Q: What chemical problem does this site pose? The target is an ATP-binding cassette domain-containing protein from Ruminobacter, and the binder is a nanobody.

Target: MNFNLLPGKVTLVTGCSGSGKSTLLSILCGLLRPDSGKVFYGGDSIYDLDGHGLALLRNAKFGIVPQKCLLMSSLTVRENVMLPALYAGKNEKKVADKCGDLLSCLDIGSLSGRYPGELSGGEMRRVCIARAMINEPEYIFADEPTNDLDENGKKRVLSLLRESAWLGAGVLIVSHDPYAVSYADIKYGMNGGRLL

Starting nanobody: QVQLQESGGGLVQPGGSLRLSCAASGRLSSFYPMSWFRQAPGKEREFVAVANSWGDSTFYADSVQGRFTVSRDDAKNTVYLQMNSLKPEDTAVYYCAIARSLSSARNPDYWGQGTQVTVSA

Predicted structure:
């Protein structure tokens, strides 16, 4: 299949559990090598990079919100969110300011000093989203970003993803949640590993 | 409070070039994306270009892609818009803008006063 993630647009892929949505997302963001075909970023095939180069690309250019949020349990919320930017060598004072802004936008500013073990599933999800966004990535890949959130949390997260597209990001959301439909510019269904 | 001051507008012939500048005062400008919008007579204000907070990515409206270049100088708290190959359709008041958070990107918090660009034969 041919799939093109457009800068400045929110693309939604919907479908039932087991339809291949998460697999598609993992392939496109460089986490799962496809059986066949290629994925291009800036004209280059990303899977032709070694593991090192691919990891650097993902950290610098992609924001990834996996279906299962994994945070470093020994680090606070703030420290988890700042890591990708500090790894990229960004100015620590600016990273701290940006982190505070993102946590505030996600209504979790008060959790900055907490550890992952102290968080609800929905709070963990919002921290993962903040971490994915800290570098202002060119592409954002969000796998079921509204899981474990109430209606207000869903609207907050989806609004933030849509606003990232306004600033030029190409945003991919894979979700079964009907709330996501009104935030998408481009919509696909998926069944049996095929886009419809 | 952030203040934005645009300069560099003027009258130019089709095919010409102008460079707009927007100086930001205040601590927050280096922290947020900085963008350009424009408003032609009788039309709604429209997005033109943005430079991200980190200075490592830019994004453009389709109508200006390839002709306009946005850049920023964080040491001077200044964003620039280099406008080449200008067309009469580019005639507008150009505004510099800053959004304090991503949730405000479509509705930036701070706006400059604007600078007029006129492209006429």
């Amino acid at each position: 299949m041919n799939f093109n993630l457009l800068p400045g647009k929110v693309t939604l892929v919907t479908g039932c559990s087991g339809s291949g949505k998460s697999t598609l997302l993992s392939i496109l963001c460089g986490l799962l090598r496809p059986d066949s075909g290629k994925v291009f970023y800036g004209g280059d095939s990303i899977y032709d990079l070694d593991g090192h180069g691919l990891a650097l690309l993902r950290n610098a250019k992609f924001g990834i919100v996996p279906q299962k949020c994994l945070l470093m349990s020994s680090l606070t919320v703030r420290e988890n969110v700042m890591l990708p930017a500090l790894y990229a060598g960004k100015n620590e004072k600016k990273v701290a300011d940006k982190c505070g802004d993102l946590l505030s936008c996600l209504d979790i500013g008060s959790l900055s000093g907490r550890y992952p073990g102290e968080l609800s599933g929905g709070e963990m999800r919002r921290v993962c989203i903040a971490r994915a966004m800290i570098n202002e990535p060119e592409y954002i890949f969000a796998d079921e970003p509204t899981n474990d959130l109430d209606e207000n949390g869903k609207k907050r997260v989806l609004s933030l993803l849509r606003e990232s597209a306004w600033l030029g990001a190409g945003v991919l959301i894979v979700s079964h949640d009907p709330y996501a439909v009104s935030y998408a510019d481009i919509k696909y269904g998926m069944n049996g590993g095929r886009l419809l | 409070q952030v203040q934005l001051q645009e300069s560099g507008g003027g009258l130019v012939q089709p095919g010409g070039s102008l460079r707009l500048s927007c100086a930001a005062s205040g601590r927050l400008s280096s922290f947020y994306p900085m963008s350009w919008f424009r408003q032609a007579p009788g039309k709604e204000r429209e997005f033109v270009a943005v430079a991200n907070s980190w200075g490592d990515s830019t994004f453009y409206a389709d109508s200006v892609q390839g002709r306009f270049t946005v850049s920023r100088d964080d040491a001077k708290n200044t964003v620039y818009l280099q406008m080449n190959s200008l067309k009469p359709e580019d005639t507008a008041v150009y505004y510099c803008a800053i959004a304090r958070s991503l949730s405000s990107a479509r509705n930036p918090d701070y706006w400059g006063q604007g600078t007029q660009v006129t492209v006429s034969a």

A: The site mixes opposite charges with nonpolar surface. The target's K90, K94 and K98 lie near its acidic E136, while W166 and L167 offer a greasy patch, so a binder must cover both without stranding a charge. All structures and effects on binding here are computed predictions, not measurements. Numbering runs sequentially along each chain, without an antibody scheme. Mutations are always in the binder, and the residues they contact are the target's.

Q: N52 in CDR2 grazes E136, and L102 in CDR3 rests on M133 and L160. Is the N52E, L102S variant predicted to bind more strongly?

A: No, it appears far weaker, with no reliable pose. Placing an acid beside E136 and removing a nonpolar contact could each be responsible.

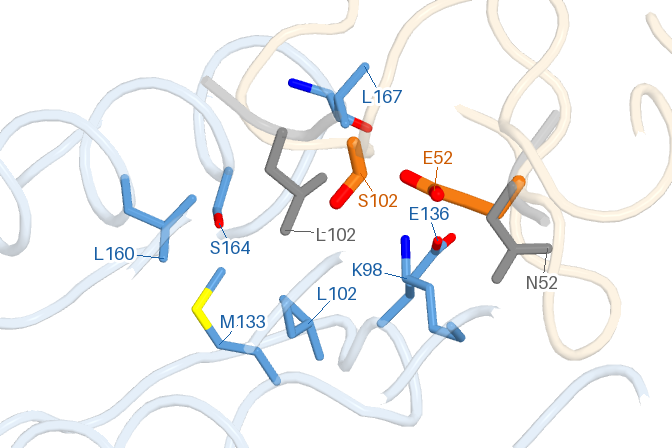
L102S and N52E overlaid on the earlier pose near the target's M133, E136 and L160, with old side chains gray, new ones orange and target residues blue. Only one of the repeated predictions is pictured each time, with dashes for its possible hydrogen bonds; the description keeps to bonds found in a majority of the models.

Q: After N52V alone, at that light contact with E136, how well does the nanobody bind?

A: Probably far less well; no convincing pose emerges. Valine is branched and nonpolar, which may suit a neighboring carboxylate poorly.

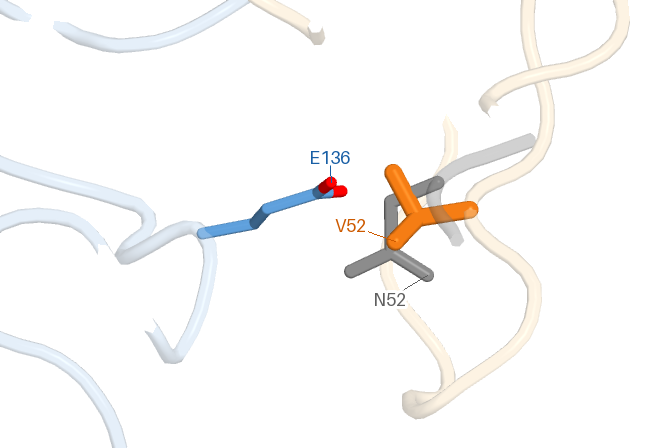
N52V overlaid on the earlier pose beside the target's E136.

Q: D56 pairs with K90, S57 brushes E138, and S104 brushes E163. A105 bonds to E163 through its backbone and nestles against W166 and L167. True or false: D56E, S57N, S104A and A105K together would favor binding.

A: False; they are predicted to disfavor it. E56 keeps the salt bridge and N57 bonds to the E136 backbone, but K105 hardly engages the target. Losing alanine's close fit is a plausible cost.

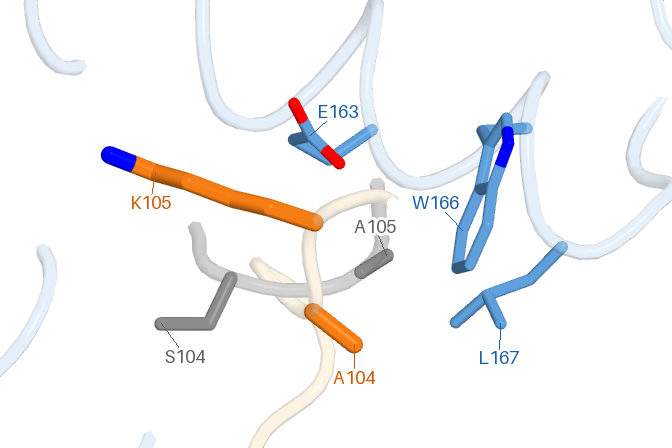
A105K and S104A near the target's E163, W166 and L167.

Q: Is S57R alone, at that faint CDR2 contact with E138, predicted to strengthen binding?

A: Yes, it appears stronger and becomes the best design so far. Arginine lies against E138 and hydrogen-bonds to the backbone of E136 and P137. Its reach and positive charge seem to suit this acidic loop.

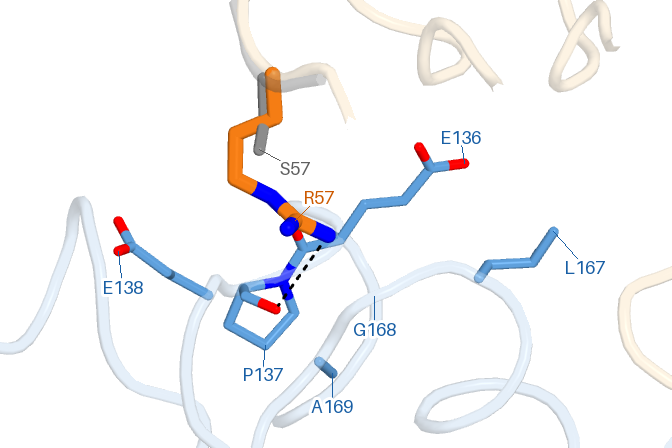
S57R beside the target's E136, P137 and E138.

Q: S30 in CDR1 skims K94, N52 skims E136, L102 touches L160, and A105 meets E163 and L167. How does binding fare after S30D, N52R, L102R and A105H?

A: Probably better, and all four carry forward. D30 contacts K94, while R52 forms a salt bridge with E136 but sits near the like-charged K98. R102 pairs with D107 and bonds to the target's S104 backbone, and H105 lies on W166 and L167. The credit cannot be divided.

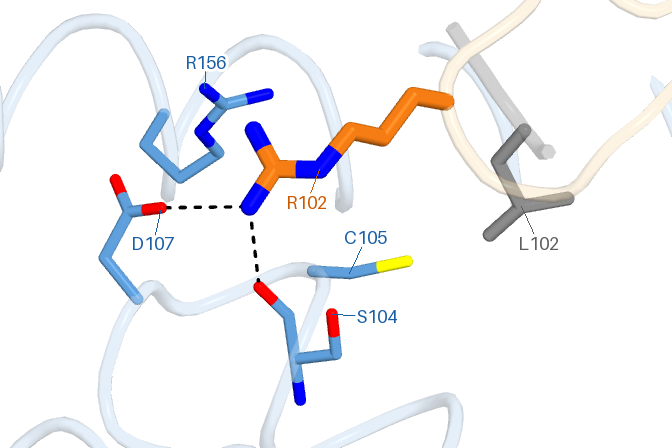
L102R near the target's S104, C105, D107 and R156, with the old binder overlaid on the new pose.

Q: True or false: giving up D30's packing on K94 and R52's salt bridge to E136, through D30S and R52N, would favor binding.

A: True, by prediction, making this the best design so far. N52 hydrogen-bonds to E136, S53 bonds to K98, and D56 regains a salt bridge with K90. Removing a positive charge near K98 may help. These reversions also suggest that the earlier gain came from L102R, A105H or both.

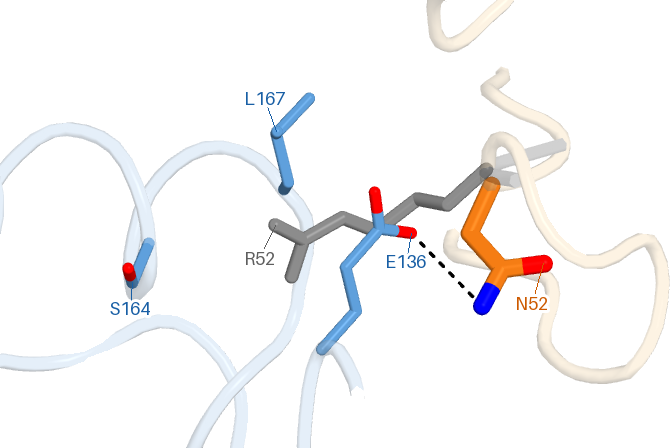
R52N near the target's E136, S164 and L167.

Q: S30 bonds to K94, P33 touches L167, and S53 bonds to K94, K98 and E136. W54 lies among K90, K94, V95 and K98 and bonds to the I134 backbone. Are S30T, P33S, S53T and W54I predicted to improve binding?

A: No, it appears much weaker, and the pose becomes uncertain. Isoleucine probably cannot cover the lysines' carbon chains as a flat ring does, though the other mutations may contribute.

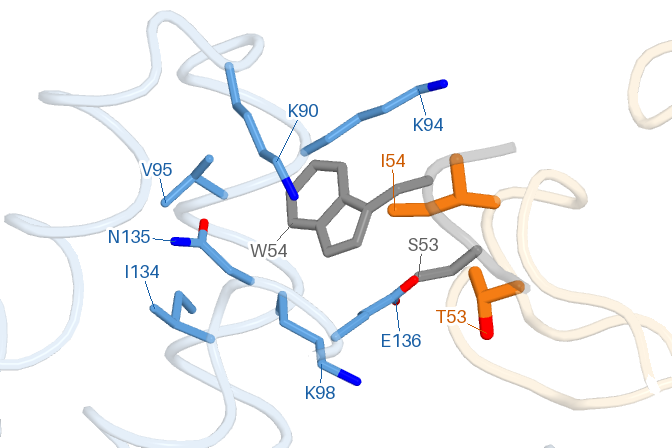
W54I and S53T near the target's K90, K94, K98 and E136.

Q: R106 in CDR3 leans on W166. What happens to binding after R106V?

A: It probably weakens greatly. Valine makes no lasting contact, and the binder's residues 101, 102 and 104 lose hydrogen bonds. Arginine lying against the aromatic ring may steady the whole loop.

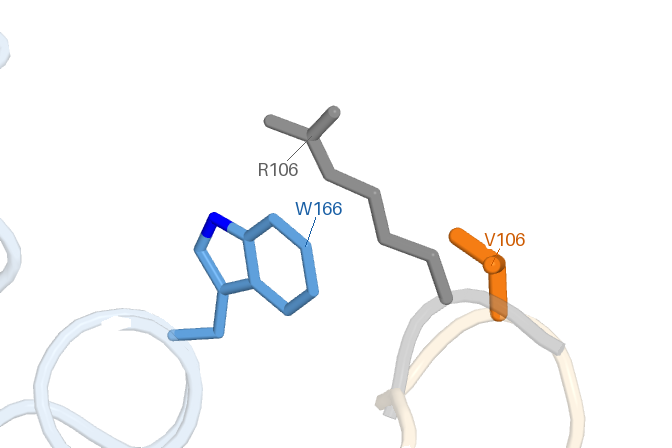
R106V beside the target's W166.

Q: F31 touches D97 and K98, R57 holds the E136 loop, F59 covers P7, G8, L167 and G168, and S101 bonds to the target's D101. True or false: F31E, R57N, F59M and S101V would favor binding.

A: False; a large loss is predicted, and the pose shifts. V101 finds nonpolar partners, but the binder's P33, V50 and M59 all miss L167, and N52 releases E136. Disrupting the cover over L167 may be part of the cost.

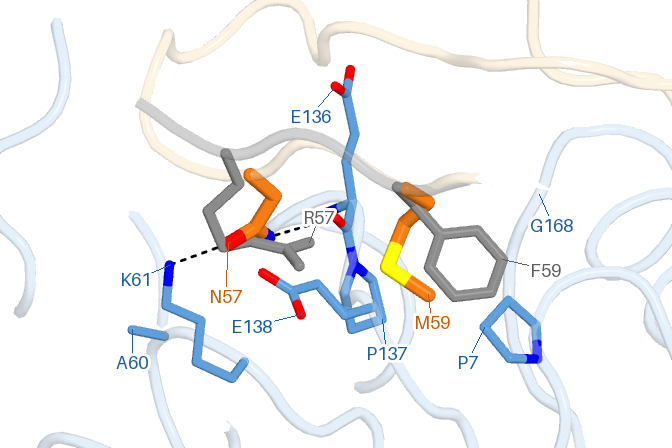
F59M and R57N near the target's P7, E136, E138 and G168, with the old binder overlaid on the new pose.

Q: R102 pairs with D107 and bonds to the target's S104 backbone. Is R102V predicted to bind more strongly?

A: No, it appears weaker. Valine settles against the target's K98, D101, L102, C105 and L160, but arginine's bonds vanish, as do some from the binder's S53, R57 and S101. The new packing apparently fails to compensate here.

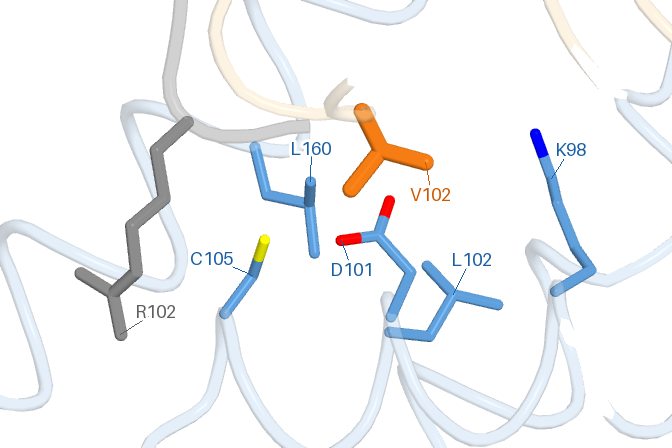
R102V near the target's D101, L102, C105 and L160, with the old binder overlaid on the new pose.

Q: And how is binding after R102L, which replaces that same D107 partner with the original leucine?

A: Probably far poorer. Leucine touches the target's L102 and L160, but the salt bridge goes, along with backbone bonds from S30 and S53 to K94. This suggests arginine matters to the earlier gain.

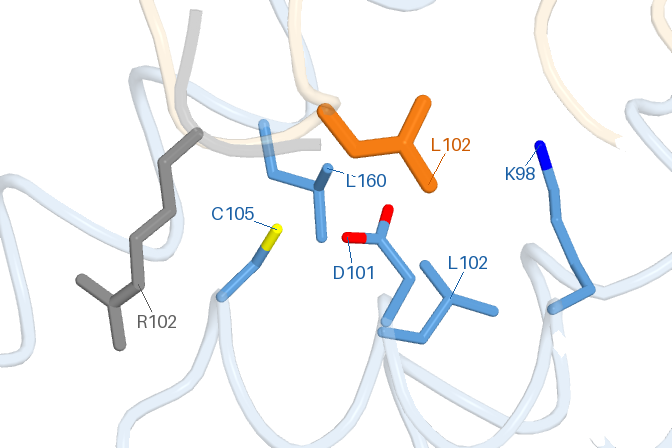
R102L near the target's L102 and L160, with the old binder overlaid on the new pose.

Q: Y32 grazes the target's D101 and S101 bonds to it, while S53 bonds to K94, K98 and E136, and D56 pairs with K90. True or false: Y32F, S53G, D56V and S101D would favor binding.

A: False; they are expected to disfavor it heavily, leaving no dependable pose. Several polar partners disappear and an acid faces the target's D101, so there are multiple suspects.

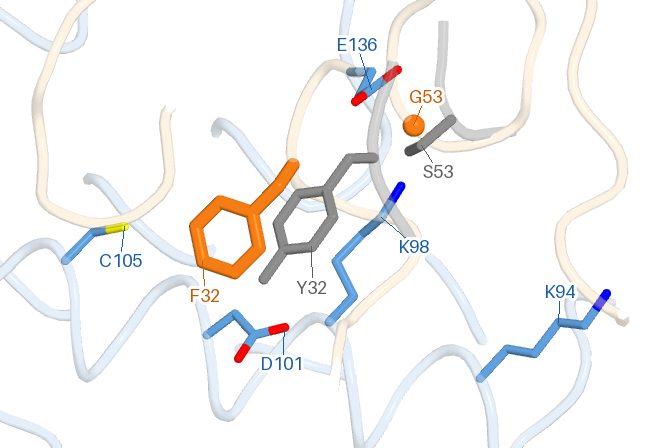
S53G and Y32F near the target's K94, K98, D101 and E136.

Q: W54 sits among the lysines, and H105 covers W166 and L167 while its backbone bonds to E163. Is the W54Y, H105Y variant predicted to bind more strongly?

A: No, it appears weaker. Y54 keeps the I134 bond and most of the packing but loses K98, and Y105 loses the backbone bond to E163. Either change could account for it.

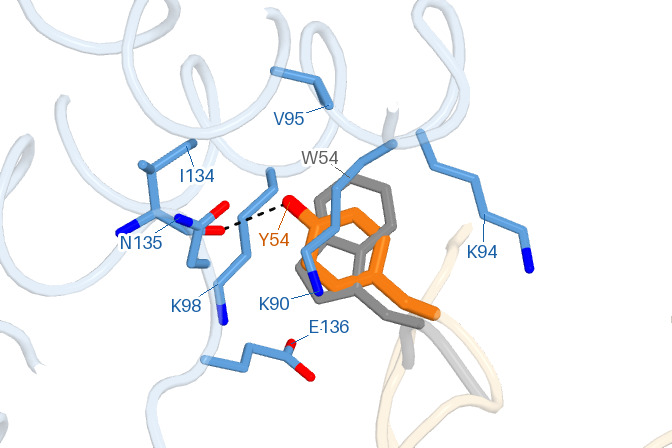
W54Y among the target's K90, K94, V95, K98 and I134.

Q: S53 bonds to K94, K98 and E136, and F59 spans P7, G8, L167 and G168. After S53Q and F59W, how well does it bind?

A: Probably much less well, with no trustworthy placement. Both side chains grow, so crowding at either position is plausible.

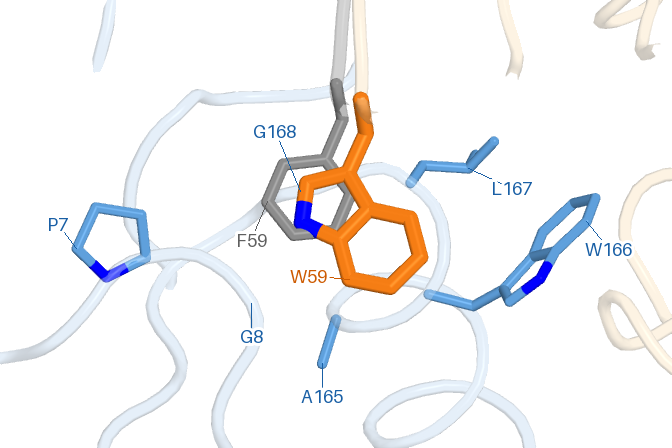
F59W near the target's P7, G8, L167 and G168.

Q: P33 touches L167, W54 lies among the lysines, R100 has no stable partner, and R102 pairs with D107. True or false: P33A, W54Y, R100N and R102V would favor binding.

A: True, according to the prediction, and this becomes the best design so far. A33 only brushes L167, N100 stays unengaged, and Y54 keeps the I134 bond. V102 packs against the target's L102, C105 and L160, while the binder's S30 gains bonds to K93 and D97. W54Y and R102V both appeared in losing variants, so context seems to matter, but the contacts do not reveal what tips the balance.

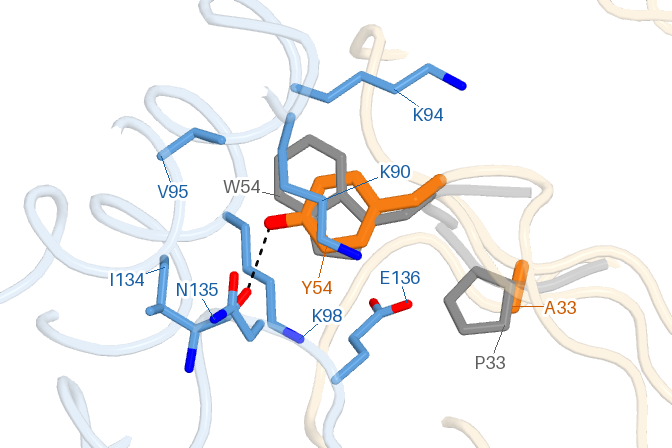
W54Y and P33A, with the target's K90, K94, V95, I134 and E136.

Q: N52 hydrogen-bonds to E136. Is N52I predicted to strengthen binding?

A: No, it appears far weaker, without a credible pose. Like valine, isoleucine is branched and offers the carboxylate no side-chain hydrogen bond, which probably explains both results.

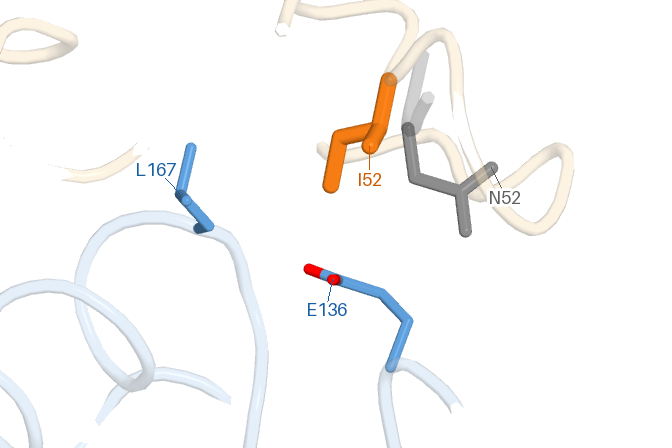
N52I near the target's E136 and L167.

Q: F59 covers the patch from P7 to L167, and S101 bonds to the target's D101. How is binding after F59L and S101A?

A: Probably much worse. Neither replacement keeps a steady contact, and S30 loses its hydrogen bonds to K93 and D97. The ring, the hydroxyl or both seem important.

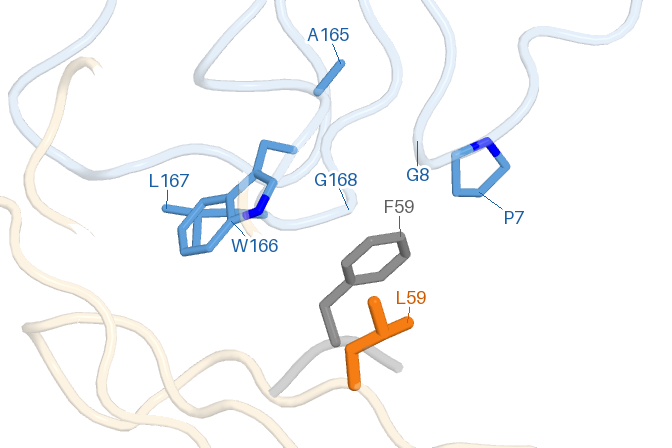
F59L near the target's P7, G8, L167 and G168.

Q: S30 bonds to K93 and D97, and Y54 lies on K90, K94 and V95 while bonding to I134. True or false: S30T and Y54F would favor binding.

A: False; predicted binding is about unchanged, so neither is kept. T30 preserves serine's bonds, and F54 packs similarly without the I134 bond. The ring appears to matter more than its hydroxyl.

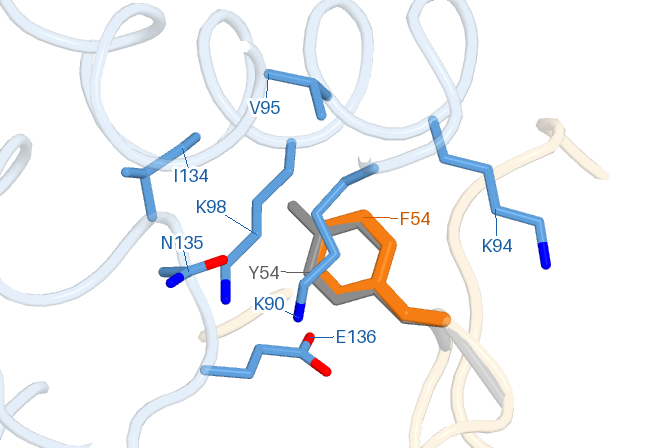
Y54F among the target's K90, K94, V95, K98 and I134.

Q: Which design is best overall?

A: The one carrying P33A, W54Y, S57R, R100N, L102V and A105H. It has a confidently modelled interface and is predicted to bind far better than the starting nanobody.

Final nanobody: QVQLQESGGGLVQPGGSLRLSCAASGRLSSFYAMSWFRQAPGKEREFVAVANSYGDRTFYADSVQGRFTVSRDDAKNTVYLQMNSLKPEDTAVYYCAIANSVSSHRNPDYWGQGTQVTVSA

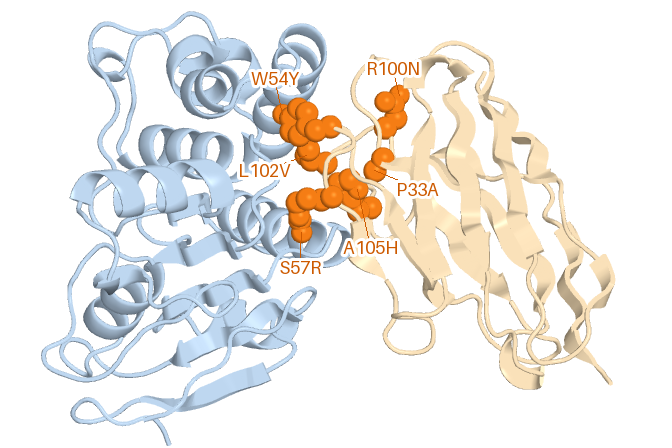
The final complex, with the target pale blue, the binder pale orange and side chains that differ from the start as orange spheres.

Q: What does this target want from a binder?

A: The predictions favor an aromatic ring at binder position 54 against the target's lysines, with N52 and S53 bonding to E136 and R57 reaching the adjacent backbone. They favor F59 over the L167 patch, R106 against W166, and a residue at 105, such as histidine, that keeps the backbone bond to E163. Small hydroxyl side chains at 30 and 101 serve the target's D97 and D101. Position 102 depends on context: arginine reaches D107, while valine is favored only alongside other mutations.

The clearest things to avoid are branched nonpolar residues at 52 and valine at 106. Replacing S53 or F59 also accompanies large predicted losses, though always together with other mutations.